The target is isochorismatase from Actinomycetes: MSVKEELRTTVAGIVGADPASVADDDNLVVLGLGSLEMMRLVTKWRRAGLKVEFRDLAAAPTIAAWSERLEEARA

The starting nanobody, numbered sequentially along its chain: EVQLVESGGGLVQAGGSLRLSCAASGFTSSDYAMTWYRQAPGKEREWVAAINPNGILNYADSVKGRFTISRDNSKNTVYLQMNSLKPEDTAVYYCNVAIFDDDDNLGYYWGQGTQVTVSS

The predicted pose of the binder on its target:
């Protein structure tokens, strides 16, 4: 499963949306992803060793932007 | 322990109605998005409907206008009212929730499913 597919499934599960309907450039906050949930995702990824920051994710809350940052953090 | 138990399935003629229940335990269901999926034999699992903590309701196009998701917080239970049922609605219906644990890991929890069979 790709990073984008994992993110899409994760976000859709949190907000109660069809994963197939979450477009790469949809604003995840508009879809219902709150700051608490976003902070918990950042914490999860940081515990896994990924160098991601809440402010960077909050500035561009989309599957496309988040997948790029997560792929960069894995490298 | 997080548990989801679906009930209310059965055999019904086309045009009929059923109400499914998803009884939740081990967590407060109103704090999370609660989702219904269905799976027909030989097909991939299909997203059907969800209700989020803000009370927003989302439906798949194939069920809009016929199915209604609702929540009774006093019973920690989510319902799926299915009206105008069609043979293509025949499937096992599953309730699902995604929950963060104390370590911020996201776990997905499923019920055992309840069979809905719609005869023509």
């Amino acid at each position: 499963m790709s990073v984008k597919e994992e993110l899409r499934t994760t976000v859709a599960g949190i907000v109660g949306a069809d994963p197939a309907s979450v477009a790469d450039d949809d604003n995840l906050v508009v879809l219902g992803l709150g700051s608490l949930e976003m902070m918990r995702l950042v914490t999860k990824w940081r515990r896994a060793g990924l160098k991601v920051e809440f402010r960077d994710l909050a500035a561009a809350p989309t599957i496309a932007a988040w997948s790029e940052r997560l792929e960069e953090a894995r490298a | 322990e997080v548990q989801l138990v679906e009930s209310g399935g059965g055999l019904v003629q086309a045009g009929g109605s059923l109400r499914l229940s998803c009884a939740a335990s081990g967590f407060t269901s109103s704090d999370y998005a609660m989702t219904w999926y269905r799976q027909a034999p030989g097909k991939e699992r299909e997203w059907v409907a969800a209700i989020n903590p803000n009370g927003i309701l989302n439906y798949a196009d194939s069920v809009k206008g016929r199915f209604t998701i609702s929540r009774d917080n006093s019973k920690n239970t989510v319902y799926l009212q299915m009206n105008s049922l069609k043979p293509e609605d025949t499937a096992v219906y599953y309730c699902n929730v995604a929950i963060f644990d104390d370590d911020d890991n996201l776990g997905y929890y499923w019920g055992q499913g309840t069979q809905v069979t719609v005869s023509s």

Every structure and outcome here reflects a computed view of the interface, not a laboratory measurement.

Q: Binder Ala33 rests against target Val15. How should a variant with valine in place of Ala33 rank against the starting design?

A: Below it in predicted binding. The variant cannot be placed reliably, so crowding by the branched side chain is only a guess. The start remains the working design.

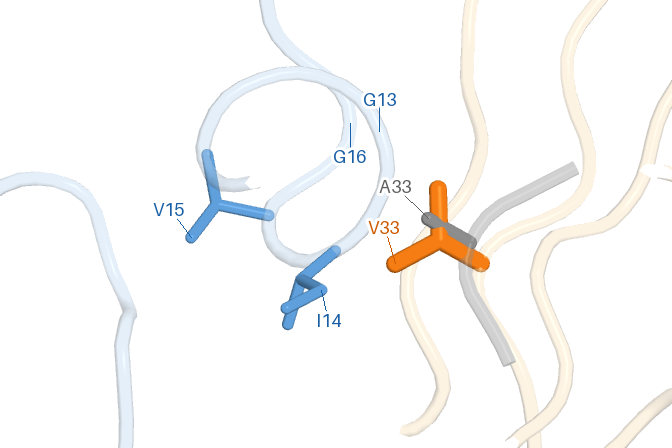
Valine in place of Ala33 near target Val15, with the old side chain gray, the new one orange and target residues blue. Throughout, dashed lines are the polar contacts of just the one model drawn; some don't hold up in repeat predictions, and the text doesn't count them.

Q: Binder Ala98 touches target Gly13, while Asp104 lies against target Arg40, Thr43 and Lys44 and forms salt bridges with Arg40 and Arg47. What's the verdict on tyrosine in place of Ala98 with serine in place of Asp104?

A: Favorable: predicted binding improves, and both edits are kept. Tyr98 covers target Gly13 and Ile14, Ser104 touches Arg40 and Thr43, and binder Leu106 moves from target Thr10 and Ile14 to Lys44. The ring may fill space over the glycine, though neither edit can be credited alone.

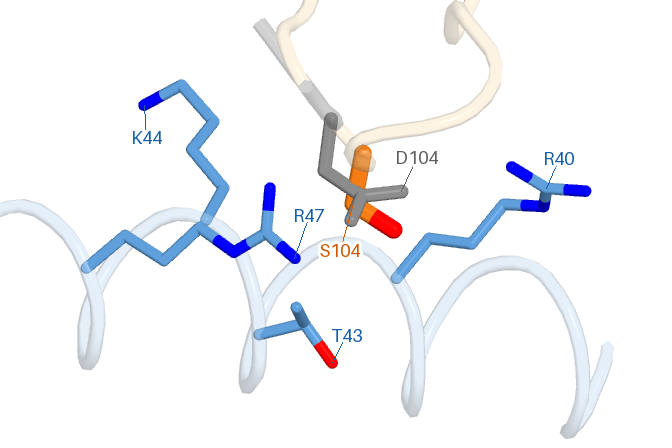
Serine in place of Asp104, with target Arg40, Thr43, Lys44 and Arg47.

Q: Binder Asp101 hydrogen-bonds through its backbone to target Arg40, and Leu106 touches target Lys44. Is a variant with glycine in place of Asp101 and phenylalanine in place of Leu106 predicted to bind better?

A: No, predicted far worse. Phe106 reaches target Arg40 and Lys44, but Gly101 only grazes Arg40. Glycine's flexibility may loosen this loop, CDR3.

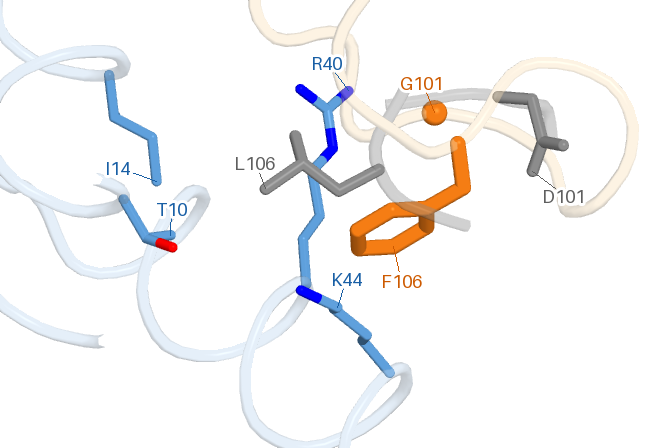
Phenylalanine in place of Leu106 and glycine in place of Asp101, near target Arg40 and Lys44.

Q: Binder Asp101 bonds to target Arg40, while Tyr108 just brushes target Thr10. Does glycine in place of Asp101 with histidine in place of Tyr108 make binding worse?

A: Yes, far worse in the prediction. His108 meets target Thr9, but Gly101 has no lasting contact. Suspicion falls on the glycine shared with the previous variant, though it is not isolated.

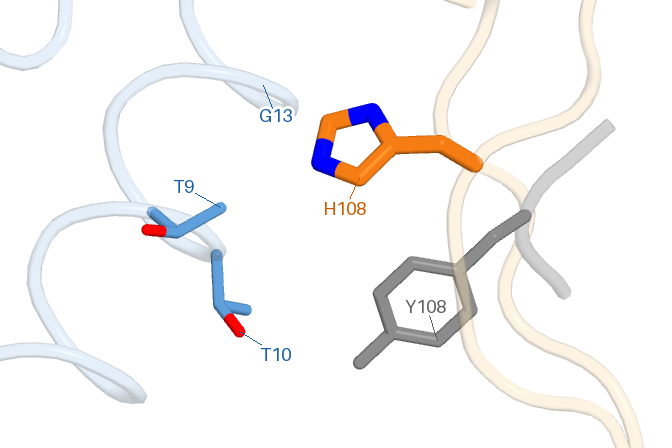
Histidine in place of Tyr108, with target Thr9, Thr10 and Gly13.

Q: Binder Tyr98 covers target Gly13 and Ile14. How should aspartate in place of Tyr98 rank against the working design?

A: Below it in modelled binding. Asp98 only skims target Thr10, and the binder shifts. A short, charged side chain probably suits this nonpolar patch poorly.

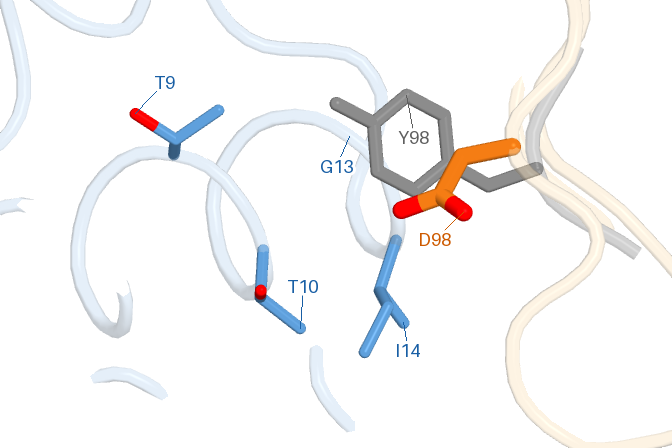
Aspartate in place of Tyr98, with target Thr10, Gly13 and Ile14.

Q: Binder Tyr108 makes only glancing contact with target Thr10. What's the verdict on arginine in place of Tyr108?

A: Favorable: computed binding improves, and arginine joins the working design. It scarcely reaches target Thr9, so the contacts do not explain the gain.

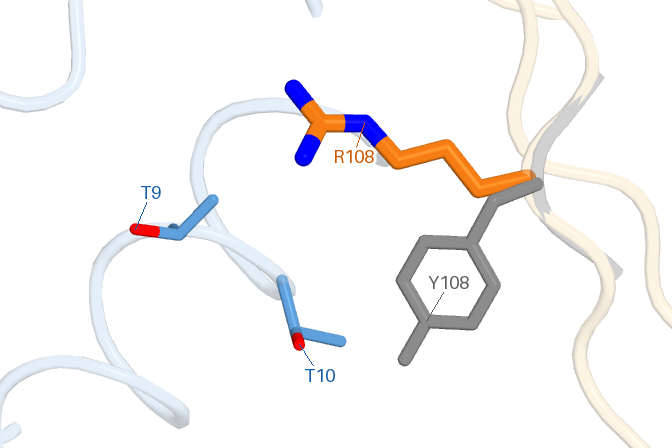
Arginine in place of Tyr108, with target Thr9 and Thr10.

Q: Binder Asn52 grazes target Val15, and Phe100 sits against target Ile14, Arg40 and Leu41. Is aspartate in place of Asn52 with tyrosine in place of Phe100 predicted to improve binding?

A: No, predicted much worse. Asp52 still grazes Val15, while Tyr100 trades target Leu41 for Glu37. The hydroxyl may fit poorly among nonpolar groups, or the new charge may be costly.

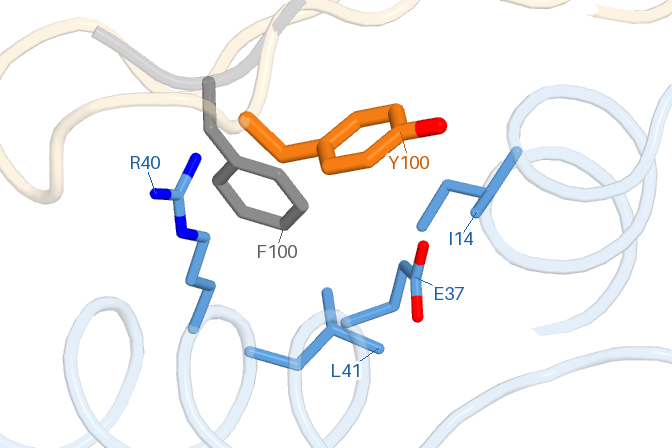
Tyrosine in place of Phe100, with target Ile14, Glu37, Arg40 and Leu41.

Q: With binder Phe100 still against target Ile14, Arg40 and Leu41, is glutamate in place of Phe100 worse for binding?

A: Yes, predicted far worse. Glu100 retains only Arg40, and binder Asp101 loses its backbone bond to that residue. Target Ile14 and Leu41 apparently need a hydrophobic partner.

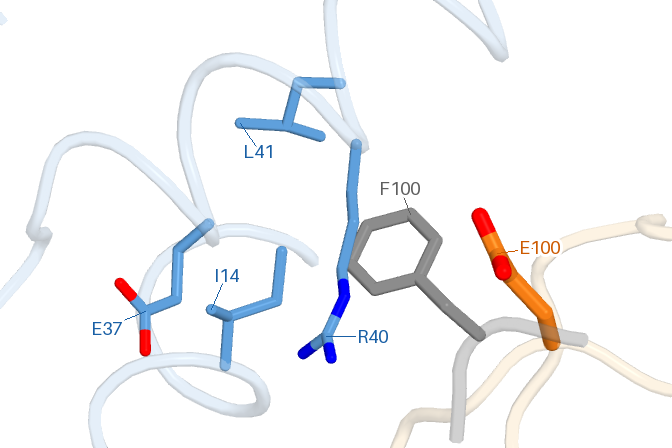
Glutamate in place of Phe100, with target Ile14, Glu37, Arg40 and Leu41.

Q: Binder Phe100 occupies that same patch, and Asp103 now barely reaches target Arg47. How should leucine in place of Phe100 with asparagine in place of Asp103 rank?

A: Far above the working design in predicted binding, and both edits carry forward. Leu100 keeps target Ile14, Arg40 and Leu41, adds Glu37, and bonds through its backbone to Arg40. Asn103's backbone bonds to target Arg47, while binder Tyr98 gains target Thr9 and Arg108 bonds to target Thr10. The smaller hydrophobe may let the loop settle closer, though removing a negative charge could also help.

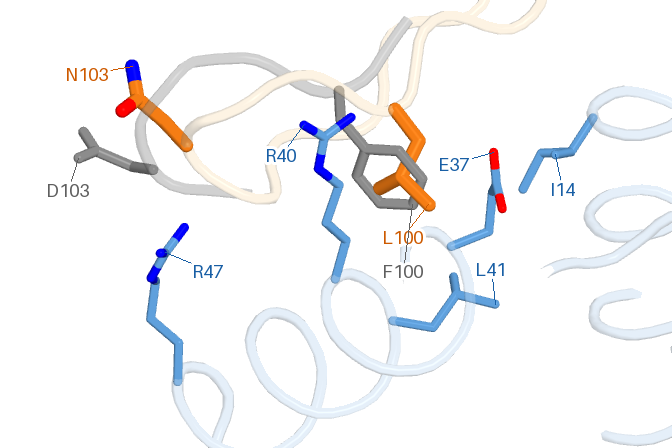
Leucine in place of Phe100 and asparagine in place of Asp103, with target Ile14, Arg40, Leu41 and Arg47.

Q: Binder Asp102 forms a salt bridge with target Arg40. What's the verdict on threonine in place of Asp102?

A: Unfavorable, with much weaker predicted binding. Thr102 finds no stable partner, binder Asp101 loses its bond to Arg40, and Tyr98 leaves target Thr9 and Gly13. The charge pair probably anchors the loop.

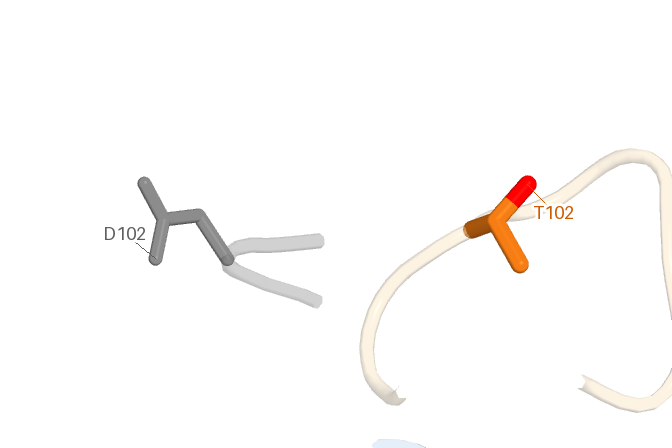
Threonine in place of Asp102, with the old binder laid onto the new pose.

Q: Binder Asp102 pairs with target Arg40, while Ser104 bonds to that arginine's backbone and touches target Thr43. Is proline in place of Asp102 with histidine in place of Ser104 predicted to bind better?

A: No, predicted far worse. Pro102 touches Arg40 without a salt bridge, and His104 holds no steady contact. Lost charge and added bulk may both contribute.

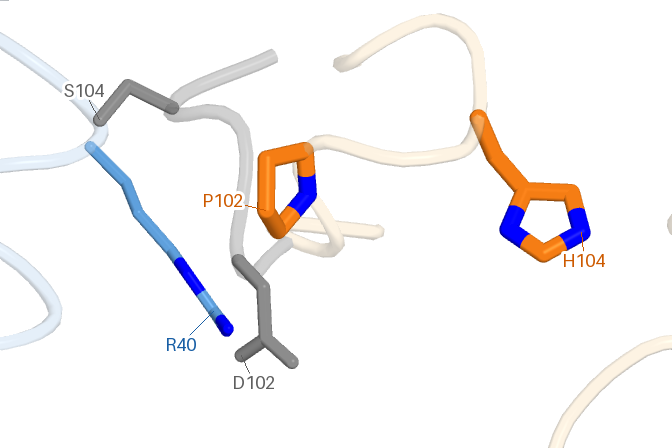
Histidine in place of Ser104 and proline in place of Asp102 near target Arg40, with the old binder laid onto the new pose.

Q: Binder Ser104 nestles against target Arg40 and Thr43. Is aspartate in place of Ser104, restoring the starting residue, worse for binding?

A: Yes, computed to be far worse. Asp104 disengages, and binder Asp101 loses its bond to Arg40. This single edit shows that serine matters in the present loop, probably because its small hydroxyl can reach the target backbone.

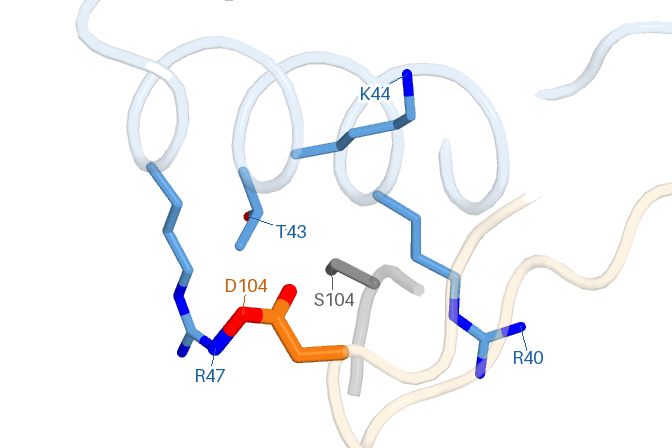
Aspartate in place of Ser104, with target Arg40, Thr43, Lys44 and Arg47.

Q: Binder Tyr98 now spans target Thr9, Thr10, Gly13 and Ile14. How should aspartate in place of Tyr98 rank in this setting?

A: Below the working design in predicted binding. Asp98 touches only Gly13, again suggesting that the ring's broad coverage of this helix matters.

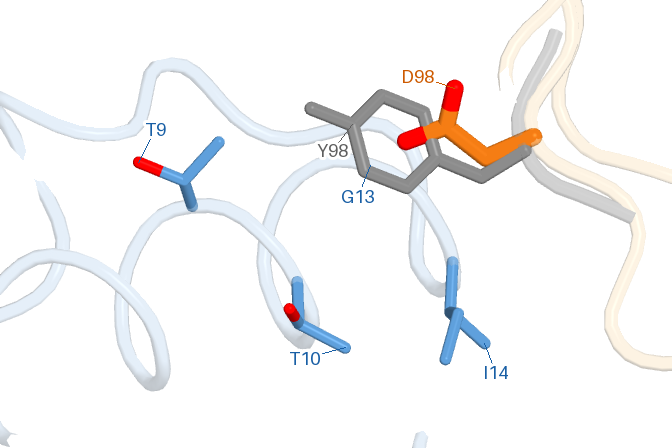
Aspartate in place of Tyr98, with target Thr9, Thr10, Gly13 and Ile14.

Q: Binder Leu100 contacts target Ile14, Glu37, Arg40 and Leu41, and Asp102 pairs with Arg40. What's the verdict on arginine in place of Leu100 with isoleucine in place of Asp102?

A: Unfavorable, with far weaker binding expected. No dependable arrangement emerges, so contacts offer no explanation. Adding positive charge near target Arg40 while removing its acidic partner is a plausible cause.

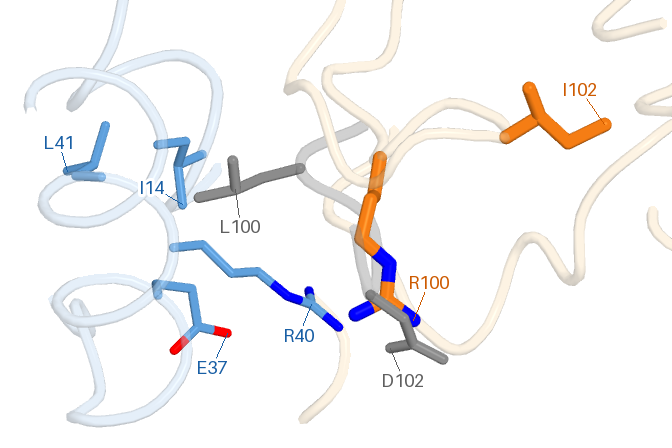
Arginine in place of Leu100 and isoleucine in place of Asp102, with target Ile14, Arg40 and Leu41.

Q: The backbones of binder Asp101 and Asn103 bond to target Arg40 and Arg47, respectively. Is asparagine in place of Asp101 with arginine in place of Asn103 predicted to improve binding?

A: No, predicted much worse. The binder's placement is uncertain, but both edits make the loop more positive, which may be unwelcome beside the target's arginines.

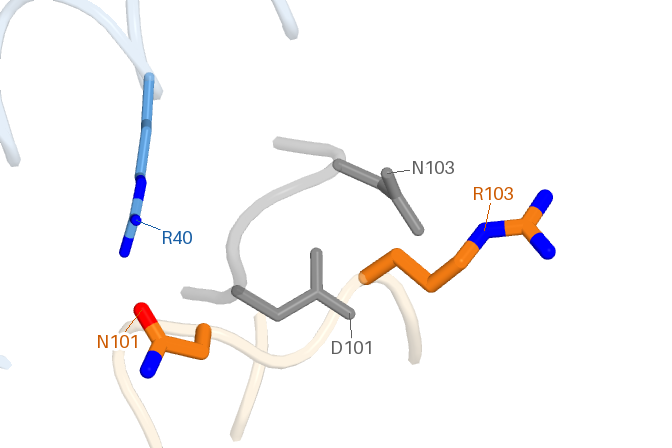
Arginine in place of Asn103 and asparagine in place of Asp101 near target Arg40, with the variant laid onto the earlier pose.

Q: Binder Asp101 bonds to target Arg40, and Leu106 leans on target Lys44. Is serine in place of Asp101 with isoleucine in place of Leu106 worse for binding?

A: Yes, modelled as far worse. Ile106 keeps Lys44, but Ser101 hardly meets Arg40, and binder Asn103 and Ser104 lose contacts too. Aspartate may support the loop's shape or charge, although isoleucine could share the blame.

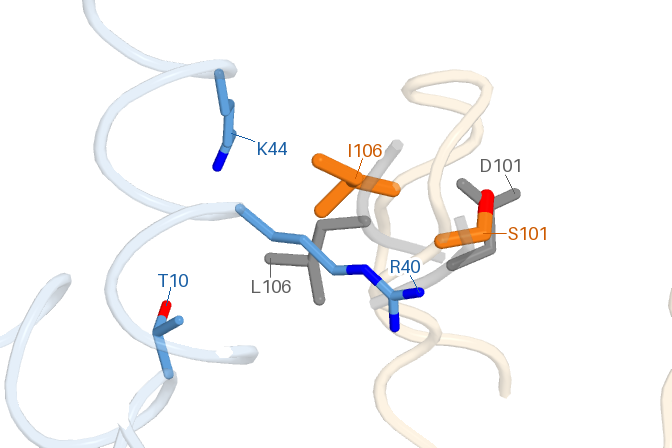
Isoleucine in place of Leu106 and serine in place of Asp101, with target Arg40 and Lys44.

Q: Binder Ala33 lightly touches target Gly13 through Gly16, and Asn105 hydrogen-bonds to target Arg47. How should serine in place of Ala33 with tryptophan in place of Asn105 rank?

A: Far below the working design in predicted binding. Ser33 bonds to the target backbone at Ile14 and Gly16, and Trp105 reaches target Trp45 and Leu50. However, binder Tyr98 loses target Ile14, and Leu100 loses target Glu37 and its bond to Arg40. The new contacts may pull the loop away from a better fit.

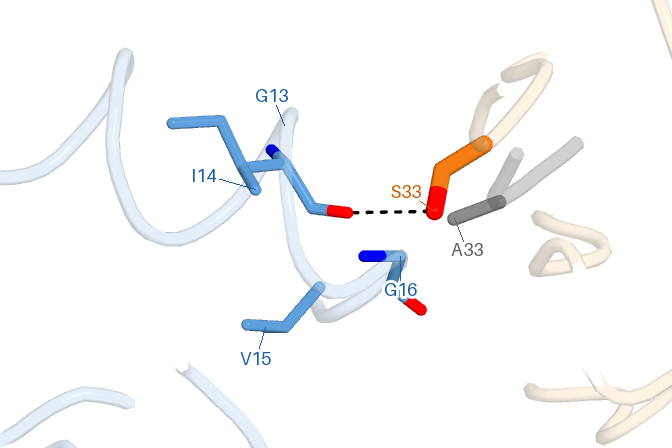
Serine in place of Ala33, with target Gly13 through Gly16.

The best design carries Tyr98, Leu100, Asn103, Ser104 and Arg108. Its interface is confidently modelled, and it is predicted to bind far better than the start: EVQLVESGGGLVQAGGSLRLSCAASGFTSSDYAMTWYRQAPGKEREWVAAINPNGILNYADSVKGRFTISRDNSKNTVYLQMNSLKPEDTAVYYCNVYILDDNSNLGRYWGQGTQVTVSS

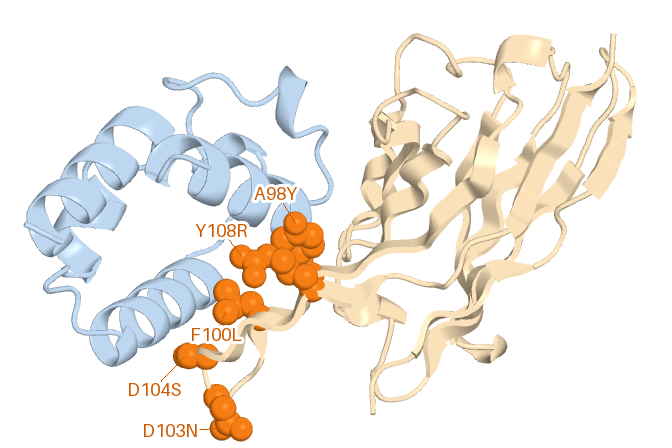
The final complex, with the target pale blue, the binder pale orange and side chains changed from the start as orange spheres.

Against this target, the predictions favor a binder with a broad ring at position 98, covering the target helix from Thr9 to Ile14, and a compact hydrophobe at 100, against target Ile14 and Leu41. Along the target's basic stretch from Arg40 to Arg47, they favor an acid at 102 for the salt bridge and a small hydroxyl at 104, supported by binder Asp101, Asn103, Asn105 and Leu106. Arginine is preferred to tyrosine at 108, and alanine to valine at 33. Binder Trp47, Ala50 and Asn58 hold the target loop from Gly16 to Pro19, though alternatives there are untested.

The predictions argue against an acid at 98 or 104, a charge at 100, and removing the acid at 102. Replacing Asp101, making positions 100 to 103 strongly positive, or adding bulk at 105 also looks risky, though that evidence comes from paired edits.